Target, penicillinase repressor from Eubacteriales: MSISKIPQSELNVVKVIWKNNKPISSKEVISESQEKFGWKRTTTLTLLSKLVQKEFLSAKKIKLYTYYTALISKKTYLEFETKYFFTNIHENSLKSLITALHENNEITNEDLEELEQWIRNKEE

Starting design, an 87-residue minibinder: SRVMRRLRRLVRRYGGRRSFRLVNRAYRLFNRAERIAMPIHMQYLEDIIEQIALYIESGNWEEATLESYLEEAIEEIQFIIEEAENQ

The two are predicted to dock like this:
Amino acid sequence: MSISKIPQSELNVVKVIWKNNKPISSKEVISESQEKFGWKRTTTLTLLSKLVQKEFLSAKKIKLYTYYTALISKKTYLEFETKYFFTNIHENSLKSLITALHENNEITNEDLEELEQWIRNKEE
Amino acid sequence: SRVMRRLRRLVRRYGGRRSFRLVNRAYRLFNRAERIAMPIHMQYLEDIIEQIALYIESGNWEEATLESYLEEAIEEIQFIIEEAENQ
């Protein structure tokens, strides 16, 4: 199964489903999305339909409502996004990634020293 | 729509007086929603209606549950109408 990057609105819906650890109904997703994001019910319905079409979710009808289960785990999607960003933005350059984070004060010189030690240990 | 007409027919044949009143109300609301709501939102409503029809067709159904399902369908149709009218 190939994974594609999805818009933030769709990712927000998937995050609601990942949080619940069990199949979750359209009614429950609508309620939680309205509370968290202020979305209309129809917006959430549209996003759920798109996510099923993209095979991020499976859908099963139980009684009156459709219940959704994530087909792609949070871990798997985050690994995909990380690889996508590293490959396409930093062109597979670890130096580019680390430089960008360090210059923006997202990592410290102490973080760099810890990374250096970790690398030296792997070489042994 | 075809699924809504099917449900109305099933309730007329097998359901009680209150269920028939409820399905007729759902029928009128559904037709209103069809004129103003987007097709994907109408599909959501059609799926609900189909599940009620399947429930009756299972042969293992109860009048009180049917009434409750019809009331839920009415509520969901009303929500779709409200959002379509408020854009």
């Amino acid at each position: 199964m190939s994974i594609s990057k999805i818009p933030q609105s769709e990712l927000n819906v998937v995050k609601v489903i990942w949080k619940n650890n069990k199949p979750i109904s359209s009614k429950e997703v609508i309620s939680e999305s309205q509370e968290k994001f202020g979305w209309k019910r129809t917006t959430t319905l549209t996003l759920l339909s798109k996510l099923v079409q993209k095979e991020f979710l499976s859908a099963k009808k139980i009684k009156l409502y459709t219940y959704y289960t994530a087909l792609i785990s949070k871990k798997t999607y985050l690994e995909f996004e990380t690889k996508y960003f590293f490959t396409n933005i930093h062109e597979n350059s670890l130096k580019s990634l680390i430089t960008a984070l360090h210059e923006n004060n997202e990592i410290t010189n102490e973080d760099l020293e810890e990374l250096e030690q970790w690398i030296r240990n792997k070489e042994e | 729509s075809r699924v809504m007409r099917r449900l109305r027919r099933l309730v007329r044949r097998y359901g009680g007086r209150r269920s028939f009143r409820l399905v007729n109300r759902a029928y009128r609301l559904f037709n209103r929603a069809e004129r103003i709501a987007m097709p994907i939102h109408m599909q959501y409503l059609e799926d609900i209606i189909e599940q009620i029809a399947l429930y009756i067709e299972s042969g293992n159904w109860e009048e009180a549950t049917l009434e409750s399902y019809l009331e839920e369908a009415i509520e969901e149709i009303q929500f779709i109408i409200e959002e379509a009218e408020n854009q």

The site on the target combined a helical face (Ser26, Lys27, Ile30, Arg41, Thr42, Leu45, Thr46 and Ser49, with Lys40 in an adjoining loop) and a stretch of strand and loop running from Lys61 to Thr66. The binder met it with its third and fourth helices. On the third, Ile40, His41 and Tyr44 lay against the target's helical face, while Asp47, Ile48, Gln51 and Ile52 addressed the strand and loop. On the fourth, Tyr69, Glu72 and Glu76 sat by target Leu64 and Tyr65, and Phe79 and Glu83 by target Arg41. All complexes described here were modelled, and the binding outcomes drawn from them are predictions rather than measurements.

The first variant, I40M+H41E, ranked higher than the starting design and became the current lead. Met40 lay against target Leu45, whereas Ile40 had touched Ser49. Glu41 gave up the histidine's hydrogen bonds to target Thr42 and Thr46 and settled against Arg41 and Thr42, where a negative charge plausibly suited the nearby arginine. Binder Tyr44 also gained target Ile30 and Tyr65, although binder Glu83 lost Thr42. The share owed to each mutation was unknown.

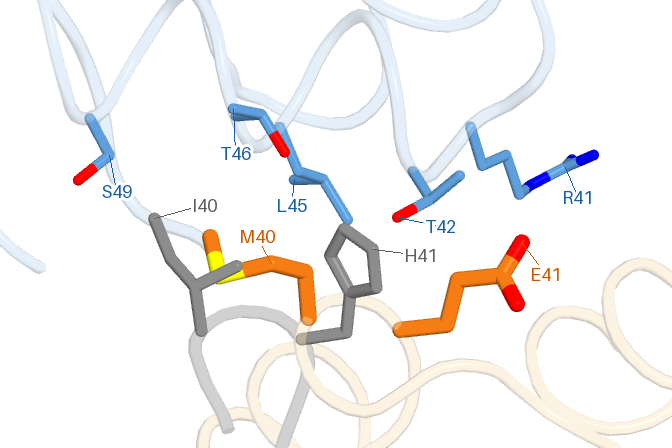
I40M+H41E near target Arg41, Thr42, Leu45, Thr46 and Ser49, with old side chains in gray, new ones in orange and target residues in blue. Throughout, dashed lines are the polar contacts of just the one model drawn; only those that persist from model to model count as bonds in the text.

Q51N+Y69L+E72R ranked far lower, and no reliable binding geometry emerged. In the current lead, all three binder positions touched target Leu64, and Glu72 also hydrogen-bonded to Tyr65. An arginine there would have brought positive charge to a lysine-rich surface, one possible reason for the decline.

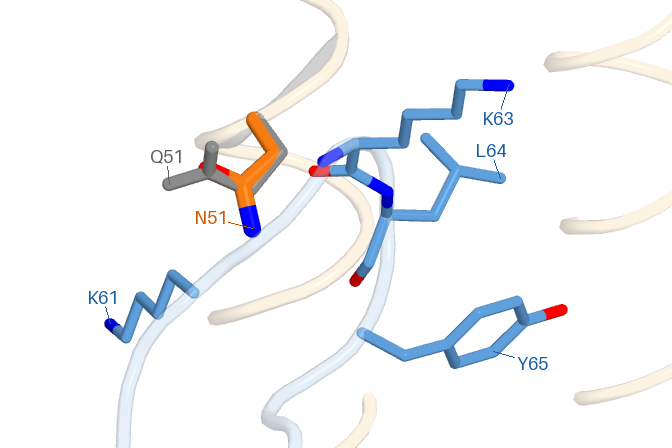
Q51N, overlaid on the earlier design's pose, with target Lys61, Lys63, Leu64 and Tyr65.

Y44L+Y69L+E76K was predicted to be very harmful and likewise left the binder's placement uncertain. Binder Tyr44 had spanned target Ile30, Leu45 and Tyr65, a hydrophobic patch that a leucine would probably cover less fully. The variant also removed the binder's ring beside target Leu64 and reversed the charge of Glu76, which had formed a salt bridge with target Lys27.

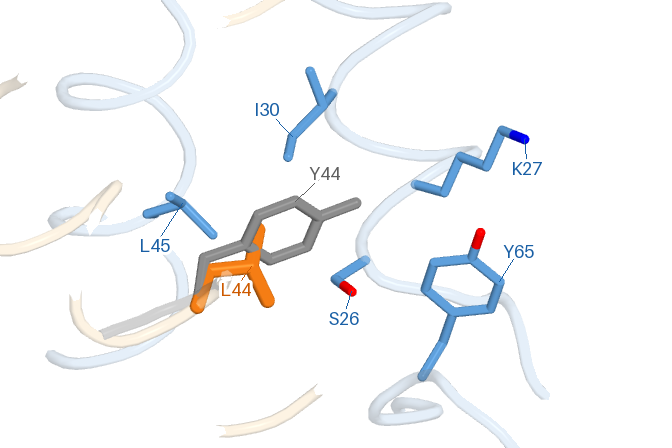
Y44L, overlaid on the earlier design's pose, with target Ser26, Lys27, Ile30, Leu45 and Tyr65.

With Q51N+E72G, the modelled interaction became much weaker, again without a dependable structure. Glycine could not reproduce the hydrogen bond from binder Glu72 to target Tyr65, and it tends to destabilize helices. The accompanying asparagine shortened a side chain that had rested on target Lys61, Lys63 and Leu64, so the cause was not isolated.

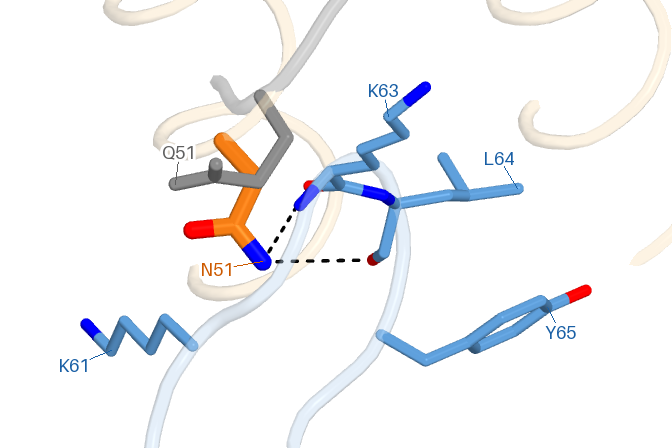
Q51N beside target Lys61, Lys63, Leu64 and Tyr65.

The modelled interface deteriorated sharply with E41F+Q51A+E72D. Phe41 touched target Thr42 and Leu45 but left Arg41, Ala51 retained only Leu64, and Asp72 merely grazed its neighbors, apparently too short to hydrogen-bond to target Tyr65. Binder Glu83 recovered its bonds to target Thr42, while binder Tyr44 withdrew from Ile30 and Tyr65, reversing shifts seen in the first variant.

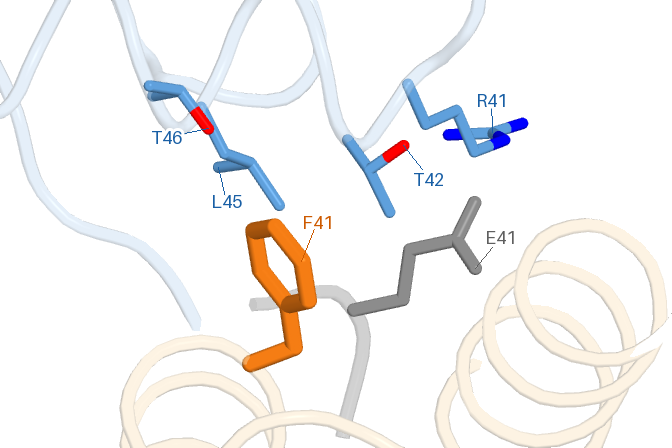
E41F beside target Arg41, Thr42, Leu45 and Thr46.

E41Q+I80Y ranked worse than the current lead. Gln41, similar to glutamate in shape but uncharged, kept target Thr42 and lost Arg41. Binder Ile80 had also leaned on that arginine, whereas Tyr80 found no lasting partner. Both mutations thus loosened the hold on the same target side chain, which may explain the result.

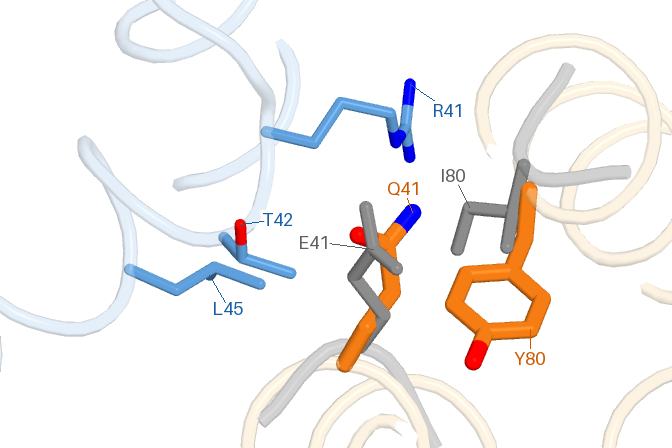
E41Q+I80Y with target Arg41, Thr42 and Leu45.

I52Y+E72I was predicted to weaken the interaction greatly, and the complex could not be modelled with confidence. Both original binder residues had touched target Leu64. A tyrosine might have crowded that contact, and an isoleucine had no polar group with which to accept a hydrogen bond from target Tyr65.

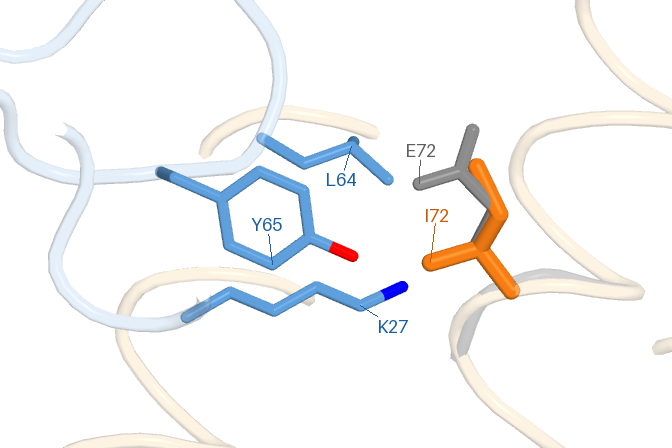
E72I, overlaid on the earlier design's pose, with target Lys27, Leu64 and Tyr65.

M40I+Q51G+E62T strengthened the modelled interaction and was carried forward as the current lead. The restored Ile40 now nestled among target Thr42, Leu45 and Thr46, where methionine had reached only Leu45. Gly51 all but abandoned the target's loop, and binder position 62 had no steady contact before or after. Binder Asp47 exchanged its salt bridge with target Lys61 for a backbone hydrogen bond. Binder Glu72 left target Leu64 but paired with Lys27, and binder Glu83 paired with target Arg41. Removing the glutamine may have let the helices settle differently, though no mutation was tested alone.

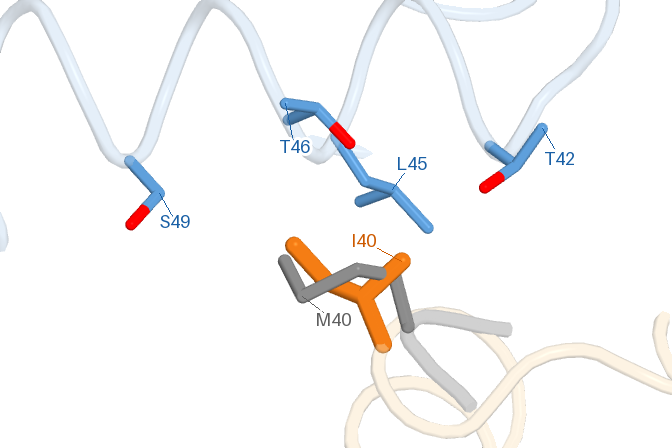
M40I among target Thr42, Leu45, Thr46 and Ser49.

Y69D+E72L+F79D ranked lower. Asp69 formed a salt bridge with target Lys63 and still touched Leu64, but Leu72 traded polar bonds to target Lys27 and Tyr65 for contact with Leu64. Asp79 scarcely reached target Arg41, against which the phenylalanine had rested. Binder Glu41 gained a salt bridge to that arginine as binder Glu76 lost one. The new charge pairs apparently did not make up for the losses.

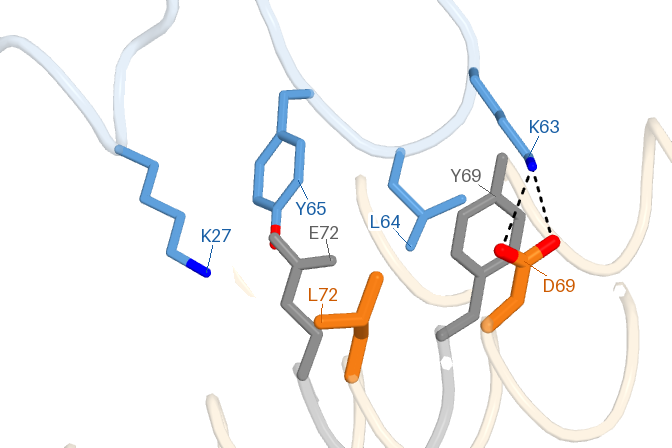
Y69D+E72L with target Lys27, Lys63, Leu64 and Tyr65.

The modelled interface improved with M38E+E83D, which became the current lead. In the loop before the binder's third helix, Glu38 rested on target Thr42, which Met38 had only brushed. Asp83 no longer touched target Lys40 but kept both the salt bridge to Arg41 and the hydrogen bond to its backbone. Binder Glu76 and Ile80 lost their contacts with that arginine. Extra negative charge near a basic surface may have helped, but the contacts did not clearly explain the gain.

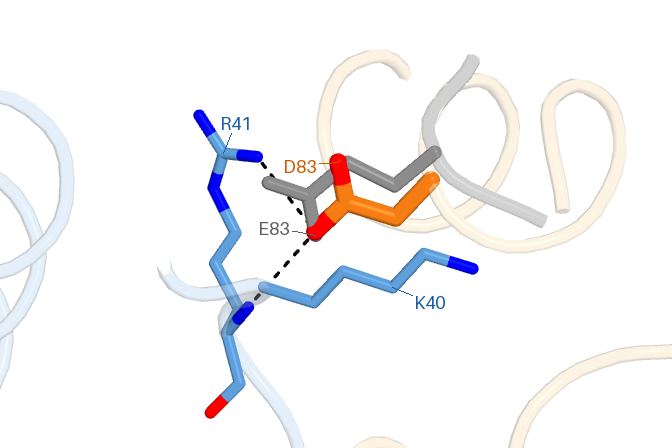
E83D beside target Lys40 and Arg41.

E41H+D47Y+E50I ranked far worse and yielded no trustworthy arrangement of the two chains. Binder Glu41 had by then been hydrogen-bonded to the backbone of target Thr42, Asp47 had engaged target Lys61, and Glu50 had lain just within reach of that lysine. Removing three acids at once probably reduced the binder's electrostatic fit to the site.

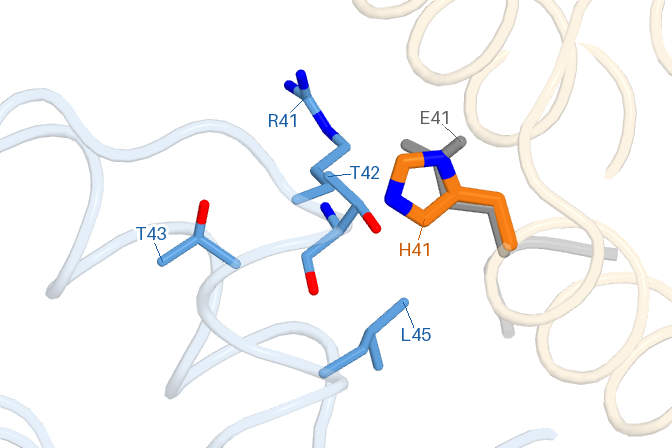
E41H, overlaid on the earlier design's pose, with target Arg41, Thr42, Thr43 and Leu45.

E75Q+F79M was predicted to be harmless, ranking about level with the current lead, which was retained. Binder Glu75 had made only glancing contact with target Lys27, so Gln75 gave up little by making none. Met79 lay against target Arg41 as Phe79 had, suggesting that a sizeable nonpolar side chain sufficed there without being aromatic.

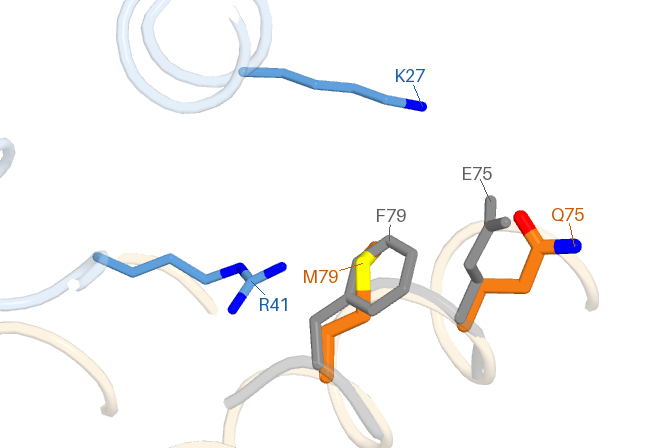
E75Q+F79M with target Lys27 and Arg41.

For I40H+E41Q, the modelled interaction was much weaker. His40 only skimmed target Thr46 and Ser49, vacating the isoleucine's seat among Thr42, Leu45 and Thr46, which seemed to suit an aliphatic group better. Gln41 still touched target Thr42 but lost the hydrogen bond to its backbone. A new salt bridge from binder Glu50 to target Lys61 did not rescue the variant.

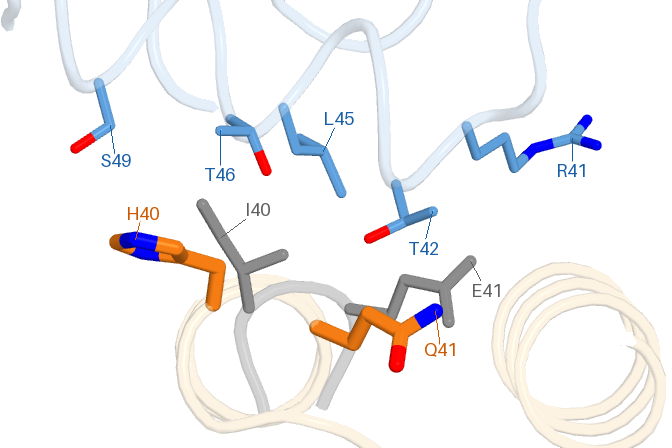
I40H+E41Q with target Arg41, Thr42, Leu45, Thr46 and Ser49.

I48Y+G51V ranked much lower, with the binder's position poorly defined. Binder Ile48 had fitted against target Leu64 and Tyr65, and Gly51 stood about a helical turn away, facing the same loop. Enlarging both may have obstructed close approach, although a clash could only be inferred.

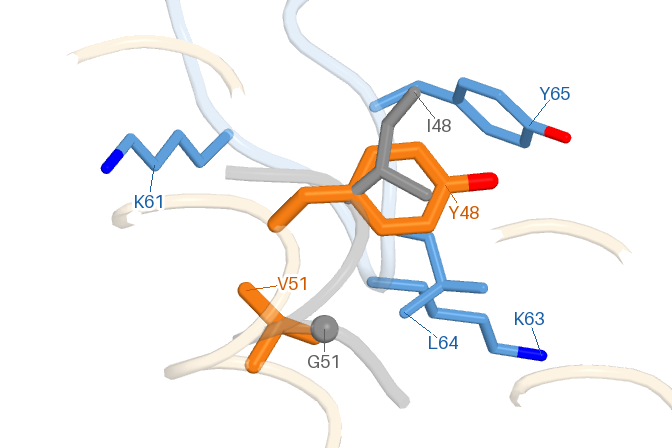
I48Y+G51V with target Lys61, Lys63, Leu64 and Tyr65.

E72D+E76D caused a steep deterioration of the modelled interface, and no convincing complex was obtained. Both binder glutamates had formed salt bridges with target Lys27, and Glu72 had also bonded to Tyr65. Each mutation preserved the charge while removing a methylene group, so reach probably mattered in at least one position. Aspartate's lower preference for helices may also have contributed.

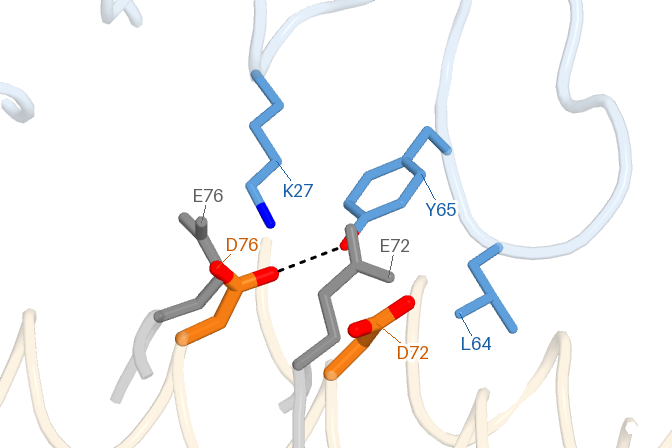
E72D+E76D, overlaid on the earlier design's pose, with target Lys27, Leu64 and Tyr65.

E41I+Y69F was predicted to be strongly harmful. Ile41 touched target Arg41 and Thr42 but lacked the glutamate's hydrogen bond to the Thr42 backbone, and binder Asp83 lost its own bond to the Arg41 backbone. Phe69 stayed on target Leu64. The visible losses therefore clustered around target Arg41 and Thr42, though a role for the missing tyrosine hydroxyl could not be excluded.

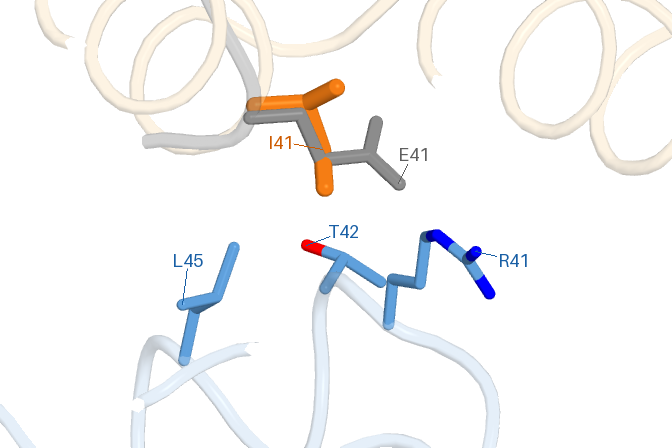
E41I beside target Arg41, Thr42 and Leu45.

I48F+Y69F+E76L also ranked far below the current lead and gave no reliable model. It placed a bulky ring where binder Ile48 had met target Leu64 and Tyr65, removed the hydroxyl of binder Tyr69, and eliminated the charge with which Glu76 had paired with target Lys27. Crowding and lost charge pairing were both plausible causes.

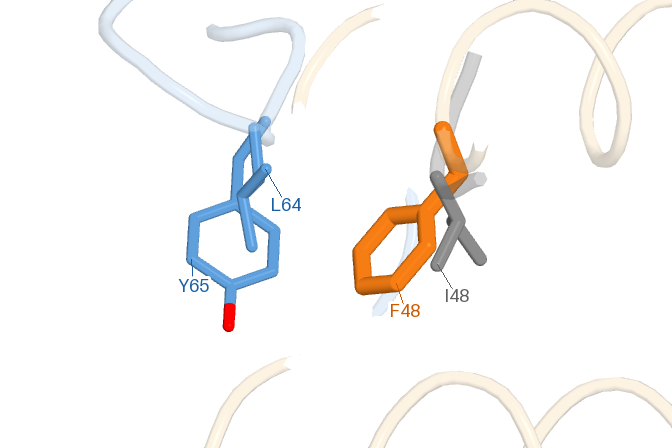
I48F beside target Leu64 and Tyr65.

E38R+I40M+Y69L made the modelled interaction far weaker. Arg38 still touched target Thr42 but brought positive charge near Lys40 and Arg41. Met40 kept only target Leu45, while Leu69 remained on Leu64. Methionine at binder position 40 had belonged to an earlier lead, so the large drop may have owed more to the charge reversal or the lost ring, which these contacts could not settle.

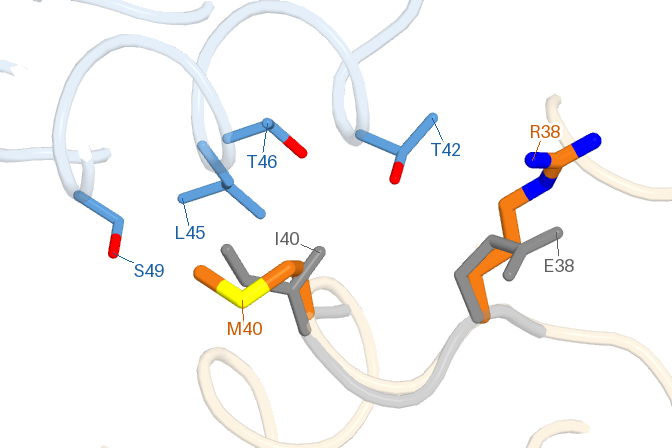
E38R+I40M with target Thr42, Leu45, Thr46 and Ser49.

The best design overall was the one produced by M38E+E83D. It differed from the start by M38E+H41E+Q51G+E62T+E83D, ranked far higher, and had a confidently modelled interface.

Its sequence: SRVMRRLRRLVRRYGGRRSFRLVNRAYRLFNRAERIAEPIEMQYLEDIIEGIALYIESGNWTEATLESYLEEAIEEIQFIIEDAENQ

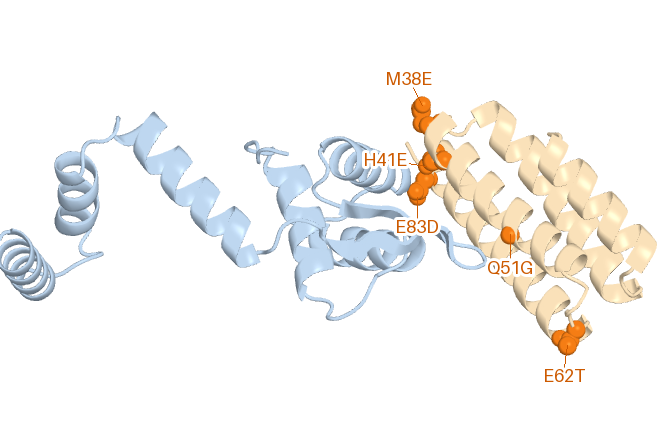
The whole final complex, with the target in pale blue, the binder in pale orange and side chains that differ from the start as orange spheres.

The predictions favored a binder with a hydrophobic center flanked by acids that complement this target's lysines and arginine. The center consisted of Ile40 among target Thr42, Leu45 and Thr46, Tyr44 across Ser26, Ile30, Leu45 and Tyr65, and Ile48 and Tyr69 against Leu64. On one flank, the models preferred full-length glutamates at binder positions 72 and 76, both reaching target Lys27 and the former also Tyr65. On the other, they favored binder Glu38, Glu41 and Asp83 around target Arg41 and Thr42, with phenylalanine or methionine at binder position 79. Binder Asp47 held target Lys61, and glycine was accommodated at binder position 51.

Because mutations always came in groups, these preferences remained inferences. The predictions argued against shortening or replacing the binder glutamates at 72 and 76, removing the acid at 41, introducing positive charge opposite the site, putting histidine at 40 or aromatic rings at 48, and replacing Tyr44 or Tyr69.